The starting design is a 75-residue minibinder with three helices, modelled against a methyltransferase domain-containing protein from Alphaproteobacteria. All structures here are predictions, and the effect of each substitution is inferred from the modelled interface, not measured.

Target sequence: MAPGPVEDAYTRMDRMYRYQRYVYDLTRKYYLFGRDRLIAELPAQPGEHICEVGCGTARNLIALALRFPATQFYGVDASAEILRTAAANVSRQRLESKITLAVGLAQNVSPGVFGLQQPFDRIIFSYALSIMDDWRAALEQGLRQLKPGGTLHIVDFGDQAGLPVWFKTMLGAWLARFHVRFRPEVRAAGEAWMNAGHGRMSFRPVLRGYAYRLDFVKAAAGAPLDLPIVGNPT

Starting design: MTEEQKEKLRRLVERAKEFIERADKLSPEDRMLARITLFMGFDVLEDNPEKLDDFEEFLDNMIEEYEDLLDDDDN

Computed backbone of the complex, before any changes:
């Protein structure tokens, strides 16, 4: 009884899978490009309170907490299941004293959800707004819950304006699987806030429009920001 | 997958691997775009093996565009 062609075919399938896995593993860490740059550039200070909205498995929060040991971090996500994974990840790194997680909707985030008695110094949306139907309410709540002088830090999928057609075609096919949308309205909201005197916005495309960075620094003084931030004034 | 499709997949993976190794000569942005593109393509193909021929055409076009940039840098 010879193991012959059947055994060879199985061996070839296993080798092919390994080759595919190799390329996949080598490349998979880049599809959320810009989030590691946001982490590396975040000018966190000792004593700050920093919240990530849509924190997922707490990957960014863990990286930040390891880098900034004198800073407190908070994460909210609507998925209790993903937050169980996040809590396990936080515990594995022994960061329970630095990272507080809560299940909740982004539009309801507040310091009180975490037992914090002061506004956040920074709020991060990392590849979060593109997957939310209620992105405007989430973004407005973020601005509301910042200190005067605090910063929203946003990285997300961009308009692809500087990318070749073949890349846009592949990205379109890929994004269709995940219900992810580029949201030009996020930039428009930041511009409207700046024009209304609520702060200053900076915006830059990243990787020729694959992503964008948007930072909004809330006004330190002047017009009150207790009014709801409604949609575009158009 | 047929045996022909399995062999094509092996060749595509090998071509992608070789291209990634040469991508060090690209600008940092082009290097990153190439890697993101390969991730997306193989991720789509994992769930959609019937698209193997479409992916091959896509990969050929992508590599051809970047090969022009690589040749310019190779003096």
């Amino acid at each position: 009884m010879a193991p012959g062609p059947v055994e060879d075919a199985y061996t070839r399938m296993d080798r092919m899978y390994r080759y595919q896995r190799y390329v996949y593993d080598l490349t998979r860490k880049y599809y959320l490009f810009g989030r590691d740059r946001l982490i590396a550039e975040l000018p966190a200070q000792p004593g700050e309170h920093i919240c990530e909205v849509g924190c997922g498995t707490a990957r960014n929060l863990i990286a930040l907490a390891l880098r900034f040991p004198a800073t407190q971090f908070y994460g909210v996500d609507a998925s209790a299941e993903i937050l169980r994974t996040a809590a396990a990840n936080v515990s594995r790194q022994r960061l329970e004293s630095k990272i507080t997680l809560a299940v909740g909707l982004a539009q309801n985030v507040s310091p009180g959800v975490f037992g914090l008695q002061q506004p956040f110094d920074r709020i991060i949306f990392s590849y979060a707004l593109s997957i939310m139907d209620d992105w405007r309410a989430a973004l407005e709540q973020g601005l509301r819950q910042l200190k005067p002088g605090g910063t929203l830090h946003i990285v997300d999928f961009g308009d692809q304006a500087g990318l070749p057609v073949w890349f846009k075609t592949m990205l379109g096919a890929w994004l269709a699987r995940f219900h992810v949308r580029f949201r030009p309205e996020v930039r428009a909201a930041g511009e409207a806030w700046m024009n209304a005197g609520h702060g200053r916005m900076s915006f830059r495309p990243v990787l020729r429009g694959y992503a964008y960075r948007l930072d909004f620094v809330k006004a330190a003084a002047g017009a009150p920001l207790d009014l709801p931030i409604v949609g575009n004034p158009t | 997958m047929t045996e022909e499709q399995k062999e094509k997949l092996r060749r595509l993976v090998e071509r992608a691997k070789e291209f990634i190794e040469r991508a060090d000569k690209l600008s940092p942005e082009d290097r990153m775009l190439a890697r993101i593109t390969l991730f997306m393509g193989f991720d789509v193909l994992e769930d959609n093996p019937e698209k193997l021929d479409d992916f091959e055409e896509f990969l050929d076009n992508m590599i051809e565009e970047y090969e022009d940039l690589l040749d310019d840098d190779d003096n």

The binder's second helix supplies most of the interface. It lies across a largely hydrophobic surface that includes the target's Tyr30, Phe167, Trp174 and Leu207, with salt bridges to target Arg208 at one end and Arg177 at the other. The first helix follows the target from Met13 to Leu26, and the third covers target Trp166 and Met170. Each new design is compared with the working design, the best so far.

## Design 1: R35W/F42Y

The binder's Arg35 lies against target Thr27 and Tyr30, hydrogen-bonding to the latter, while its Phe42 touches target Val23. What happens with an indole at 35 and an added hydroxyl at 42?

Result: The pair underperforms in silico, and the starting design stays. No reliable pose emerges, so contacts cannot explain the loss or assign it to either substitution.

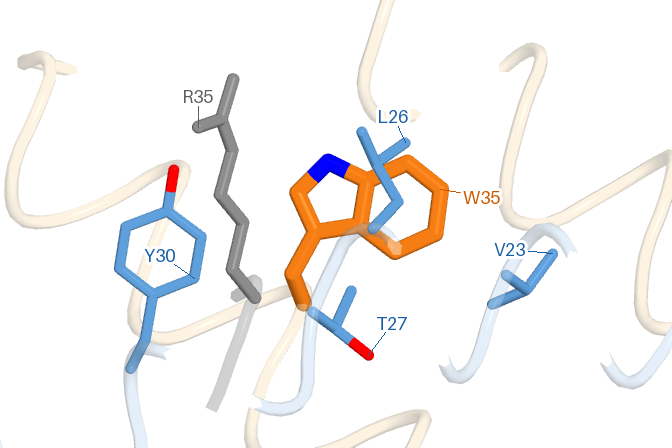
R35W, with the variant laid onto the earlier pose near target Val23, Leu26, Thr27 and Tyr30, showing the old side chain in gray, the new in orange and the target in blue. Dashes in these pictures mark polar contacts in a single prediction; the discussion ignores those that don't recur across predictions.

## Design 2: R35Y/T37F

Binder Arg35 is changed again, along with Thr37, which meets target Trp166 and Phe167. How do aromatic rings fare at these two positions?

Result: This design is predicted to bind better and becomes the working design. Tyr35 keeps the packing against target Thr27 and Tyr30 without the hydrogen bond, and Phe37 reaches target Met170 as well as its old partners. Burying more nonpolar surface probably helps, though the credit cannot be divided.

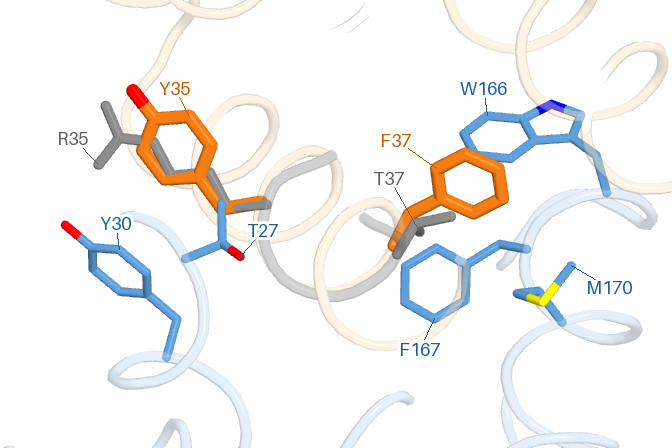
R35Y/T37F beside target Thr27, Tyr30, Trp166, Phe167 and Met170.

## Design 3: M32I

The binder's Met32 rests among target Tyr30, Phe33 and Leu207. Does a shorter, branched side chain suit this spot?

Result: M32I is predicted to stabilize the complex and is carried forward. Ile32 has the same partners, so the contacts offer no explanation. A less flexible side chain may simply give up less freedom on binding.

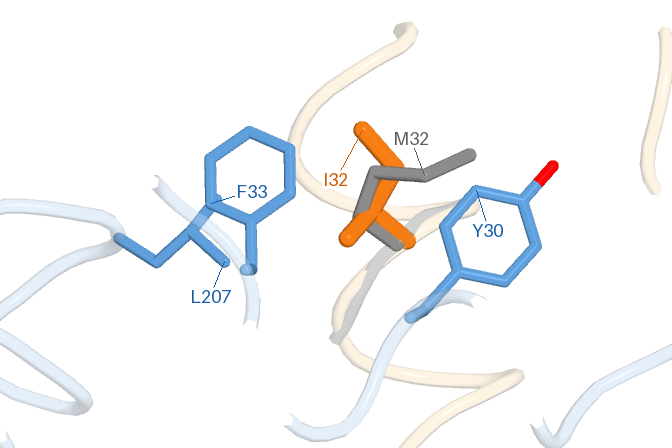
M32I among target Tyr30, Phe33 and Leu207.

## Design 4: I36V

Binder Ile36 sits against the rings of target Tyr30, Phe167 and Tyr210. What does removing one carbon do?

Result: The substitution is a predicted loss, and Ile36 stays. Valine reaches the same rings but probably fills the space between them less completely.

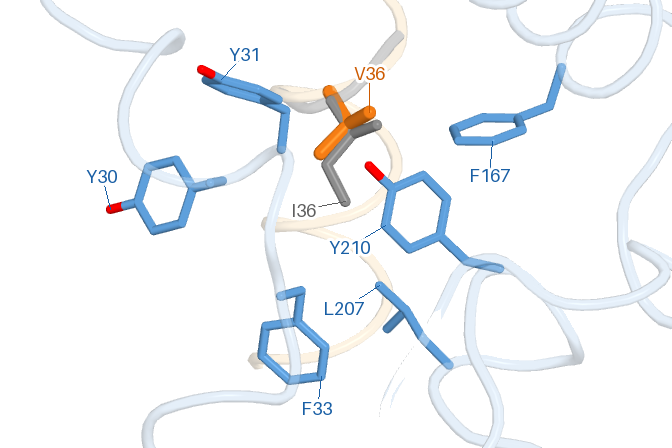
I36V with target Tyr30, Phe167, Tyr210 and their neighbours.

## Design 5: K6N/N61D

In the working design, Lys6 leans on target Met16 and Asn61 on target Trp166. How does the complex respond to a shorter side chain at 6 and a negative charge at 61?

Result: The design is predicted to bind much worse and is set aside. Asn6 only grazes target Arg12, and Asp61 finds no lasting partner. The binder shifts, and its Ile20, Phe39 and Phe55 lose contact with target Val23, Trp174 and Met170, respectively. These outlying positions may help hold the pose, but either change could be responsible.

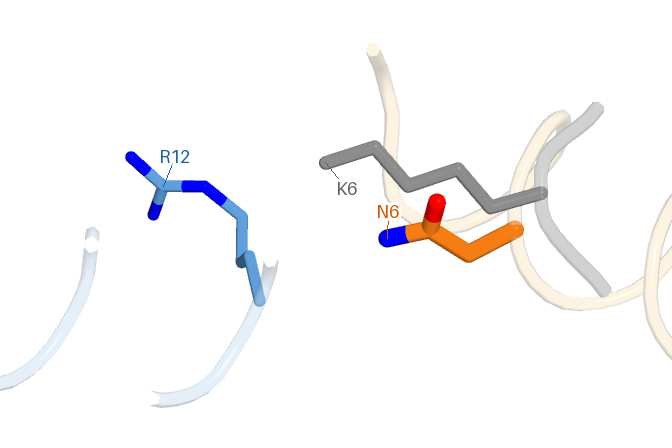
K6N near target Arg12, with the old binder laid onto the new pose.

## Design 6: K6E/I36R

Binder Lys6, beside target Met16, reverses its charge, and Ile36, among the target's aromatic rings, becomes positive. What do these charges do to the interface?

Result: They are predicted to destabilize the complex, so neither is kept. Glu6 forms a salt bridge with target Arg15, but Arg36 leaves target Tyr30 and Phe167, lying against Leu207 and Tyr210 in a shifted pose. Putting a charge in a hydrophobic pocket is a plausible cost, although it is not tested alone.

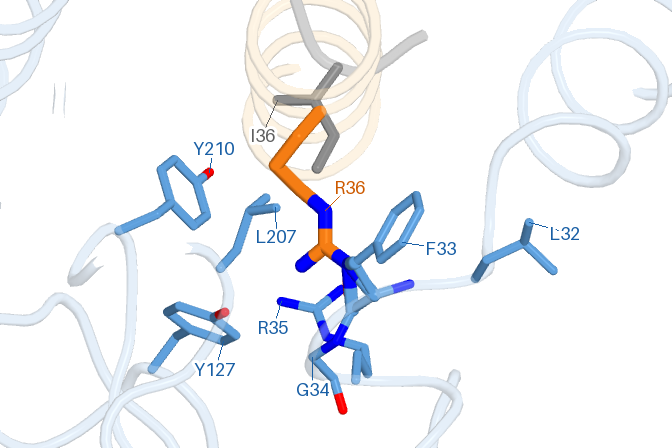
I36R near target Phe33, Tyr127, Leu207 and Tyr210.

## Design 7: Y35R/M40F

Binder Tyr35, against target Thr27 and Tyr30, returns to arginine. Met40, which touches target Leu171, Trp174 and Tyr210, becomes a rigid ring. Is the exchange favorable?

Result: The outcome is a large predicted loss, leaving the working design unchanged. Arg35 keeps the same partners, and Phe40 adds target Tyr31 and Met170, but binder Phe39 loses target Trp174 and binder Phe55 loses target Met170. The new ring may crowd its neighbours, and giving up Tyr35 may also contribute.

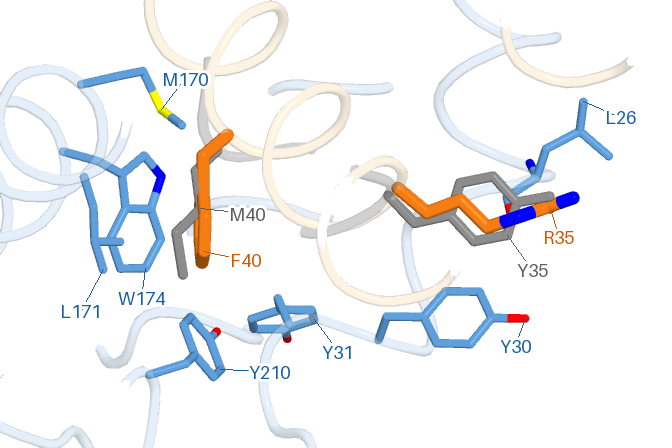
Y35R/M40F with target Tyr30, Tyr31, Met170, Leu171, Trp174 and Tyr210.

## Design 8: L33I/M40L

The binder's Leu33 contacts target Leu163, Phe167 and Leu207, and its Met40 still meets target Leu171, Trp174 and Tyr210. What if both stay aliphatic but change shape?

Result: The pair outperforms the working design in silico and replaces it. Ile33 adds target Arg208, while Leu40 keeps target Leu171 and Trp174 but gives up Tyr210. A better fit at one or both sites is the likely reason.

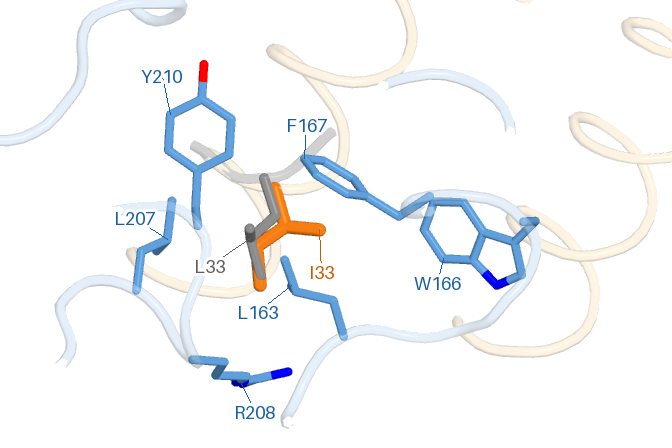
L33I beside target Leu163, Trp166, Phe167, Leu207 and Arg208.

## Design 9: F39M/E46K

Binder Phe39 nestles among target Tyr24, Thr27, Arg28, Tyr31 and Trp174. Glu46 touches target Met16 and hydrogen-bonds to target Gln20. How do a flexible chain and a reversed charge compare?

Result: Together they are predicted to be harmful and are dropped. Met39 no longer reaches target Tyr24 or Trp174, and Lys46 has no stable contact. Reduced aromatic packing, the missing hydrogen bond or both could account for this.

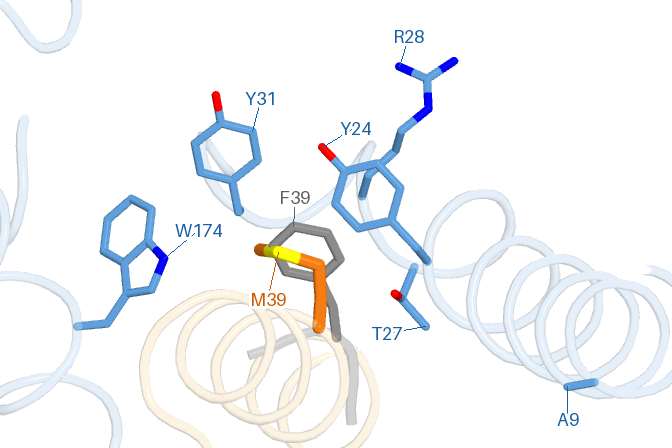
F39M among target Tyr24, Thr27, Arg28, Tyr31 and Trp174.

## Design 10: L9R/I36L

The binder's Leu9 just brushes target Tyr17 and Gln20, while Ile36 occupies the pocket of target Tyr30, Phe167 and Tyr210. What follows from a long charged side chain at 9 and a moved branch at 36?

Result: This design underperforms badly in silico and is not kept. Arg9 gains target Met16 and a hydrogen bond to Gln20, and Leu36 adds target Tyr31. However, binder Ala16 parts from target Val23, and binder Asn61 and Tyr66 from target Trp166. The local gains may disturb how the outer helices sit.

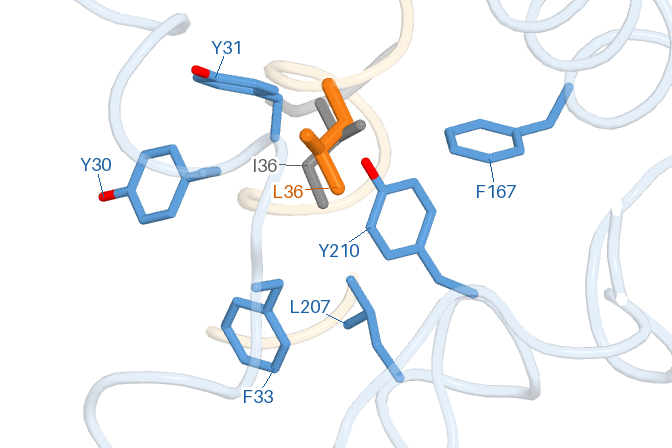
I36L with target Tyr30, Tyr31, Phe167 and Tyr210.

## Design 11: F37M/F58I

Binder Phe37 and Phe58 both press on target Trp166 and Met170, with Phe37 also meeting target Phe167 and Phe58 target Thr169. What happens when both rings become smaller nonpolar side chains?

Result: The change is predicted to be helpful, giving a new working design. Both positions keep their partners. Binder Glu65 gains target Pro164 and binder Lys6 gains target Met16, while Phe39 loses target Trp174. The slimmer pair may fit more easily around the target's helix.

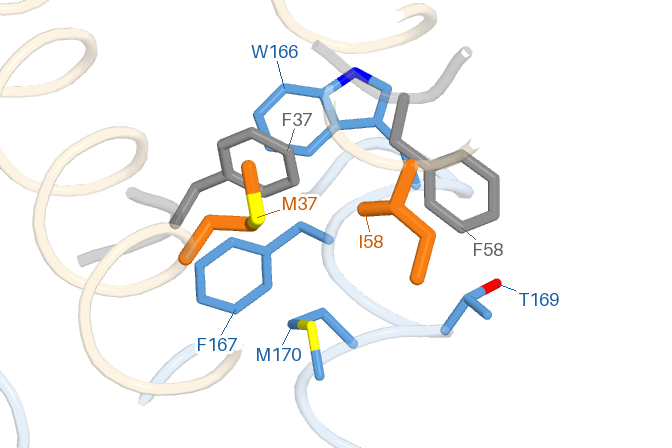
F37M/F58I against target Trp166, Phe167, Thr169 and Met170.

## Design 12: F39Y

The binder's Phe39 now lies among target Tyr24, Thr27, Arg28 and Tyr31. Does adding a hydroxyl matter?

Result: It is predicted to be harmless but brings no clear gain, so Phe39 stays. Tyr39 has the same partners, suggesting that the ring does the work.

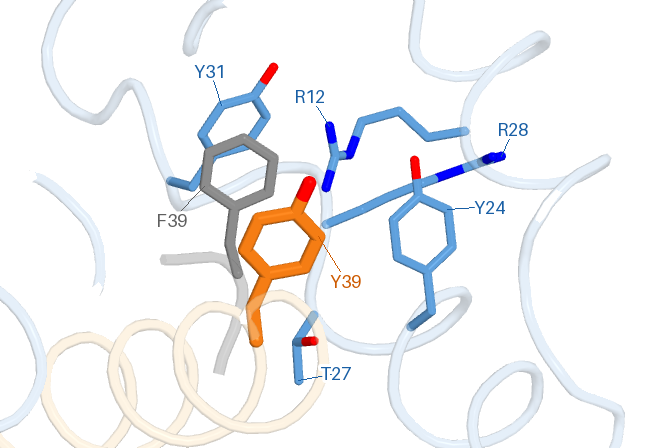
F39Y beside target Tyr24, Thr27, Arg28 and Tyr31.

## Design 13: K17E/E29D

Binder Lys17 skims target Tyr19, Tyr22 and Val23, and Glu29 touches target Leu207. What comes of reversing one charge and shortening the other side chain?

Result: Predicted binding is about the same, and the working design stands. Glu17 remains at the fringe, and Asp29 still meets target Leu207. Neither position makes a salt bridge to the target, which may explain the tolerance.

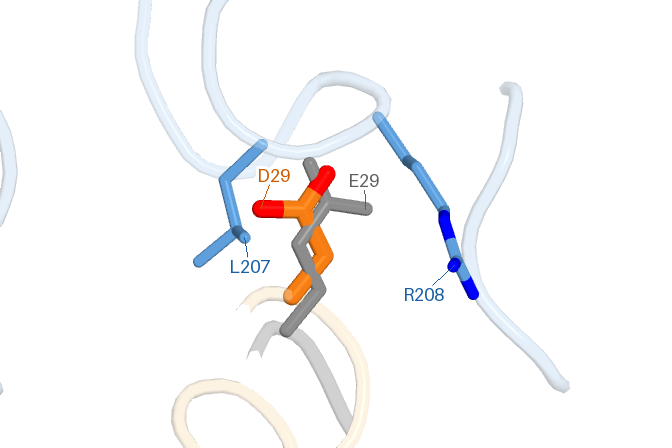
E29D near target Leu207 and Arg208.

## Design 14: I33N

Binder Ile33 is now surrounded by target Leu163, Trp166, Phe167, Leu207 and Arg208. Can a polar side chain of similar size take its place?

Result: I33N is predicted to destabilize the complex severely and is discarded. Asn33 retains only target Leu207, and the binder's third helix loses contacts with target Pro164, Trp166 and Thr169. This oily patch probably offers an amide little to replace its hydrogen bonds with water.

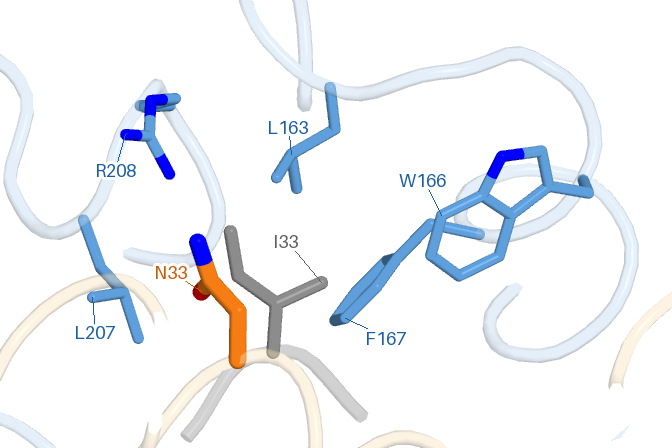
I33N with target Leu163, Trp166, Phe167, Leu207 and Arg208.

## Design 15: F39D/D43M

Binder Phe39 sits among target Tyr24, Thr27, Arg28 and Tyr31. Asp43 hydrogen-bonds to target Tyr24 and Trp174 and forms a salt bridge with Arg177. What if the nonpolar and acidic characters trade places?

Result: The swap is predicted to bind worse and is not adopted. Asp39 hydrogen-bonds to target Thr27 but leaves both tyrosines. Met43 touches target Tyr24, Tyr31 and Trp174 without the old polar bonds. Each site seems better matched to its original chemistry, though their costs cannot be separated.

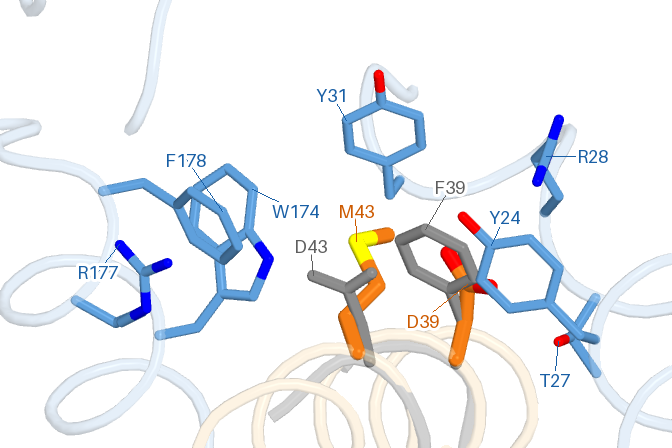
F39D/D43M with target Tyr24, Thr27, Arg28, Tyr31, Trp174 and Arg177.

## Design 16: E29D/F39Y

Binder Glu29 borders target Leu207, and Phe39 lies among target Tyr24, Thr27, Arg28 and Tyr31. How do these two earlier substitutions behave together?

Result: The combination is predicted to be neutral and is not carried forward. Both keep their partners, and Tyr39 adds a hydrogen bond to target Tyr24. That bond may merely replace one with water.

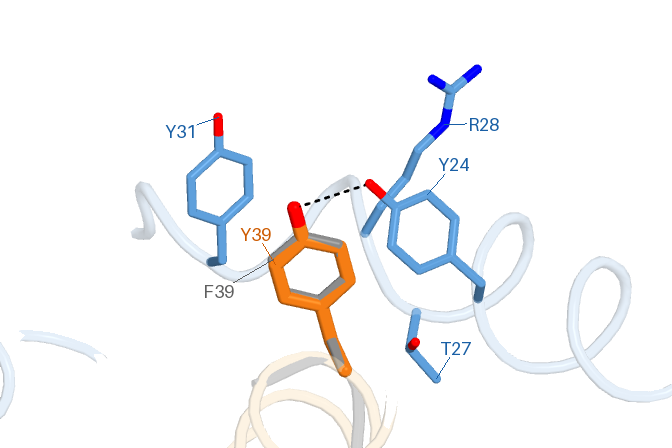
F39Y with target Tyr24, Thr27, Arg28 and Tyr31.

## Design 17: M62W

The binder's Met62 lies against target Trp166. What happens when one tryptophan is placed beside another?

Result: M62W brings a large predicted loss, and Met62 stays. With no dependable pose, the cause is uncertain, but the indole may be too bulky for this space.

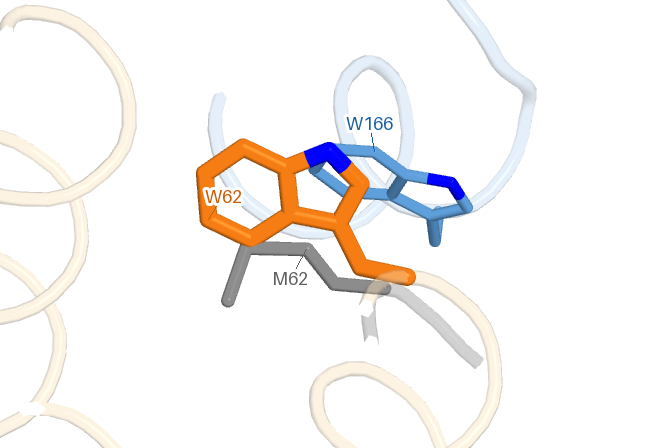
M62W near target Trp166, with the variant laid onto the earlier pose.

## What this target wants

The best design overall is Design 11, which carries M32I/L33I/R35Y/T37M/M40L/F58I relative to the start. It is predicted to bind far better than the starting design, with a confidently modelled interface.

Final design: MTEEQKEKLRRLVERAKEFIERADKLSPEDRIIAYIMLFLGFDVLEDNPEKLDDFEEILDNMIEEYEDLLDDDDN

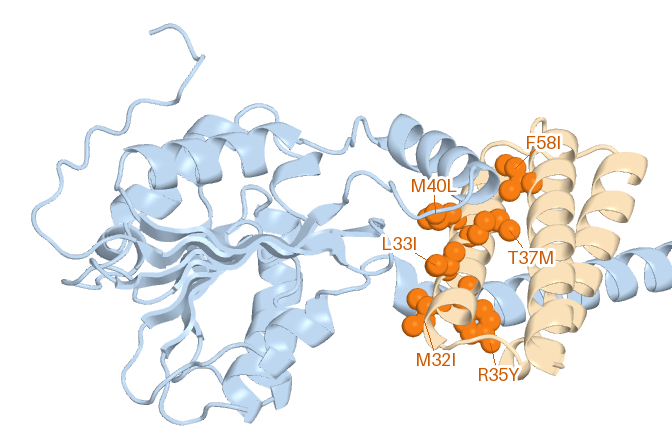
The final complex, with the target in pale blue, the binder in pale orange and side chains that differ from the start as orange spheres.

The predictions favor a closely fitted nonpolar face on the binder's second helix. Isoleucine suits positions 32, 33 and 36, facing the patch around target Tyr30, Phe167 and Leu207. Medium-sized nonpolar side chains at 37, 40 and 58 cover the target's surface from Trp166 to Trp174, and Tyr35 lies on target Tyr30, although these choices were only tested in pairs. Position 39 accepts phenylalanine or tyrosine.

Around this core, the favored design keeps Asp43 bonded to target Tyr24, Trp174 and Arg177, with salt bridges from Asp47 to target Arg177 and from Asp30 to target Arg208. Binder positions 17 and 29 appear tolerant.

The predictions argue against a polar residue at 33, a smaller one at 36 and tryptophan at 62. Less directly, they disfavor a charge at 36, phenylalanine at 40, losing the ring at 39, and replacing Lys6 and Asn61 together. Extra contacts alone do not ensure a predicted gain, especially when packing is lost elsewhere.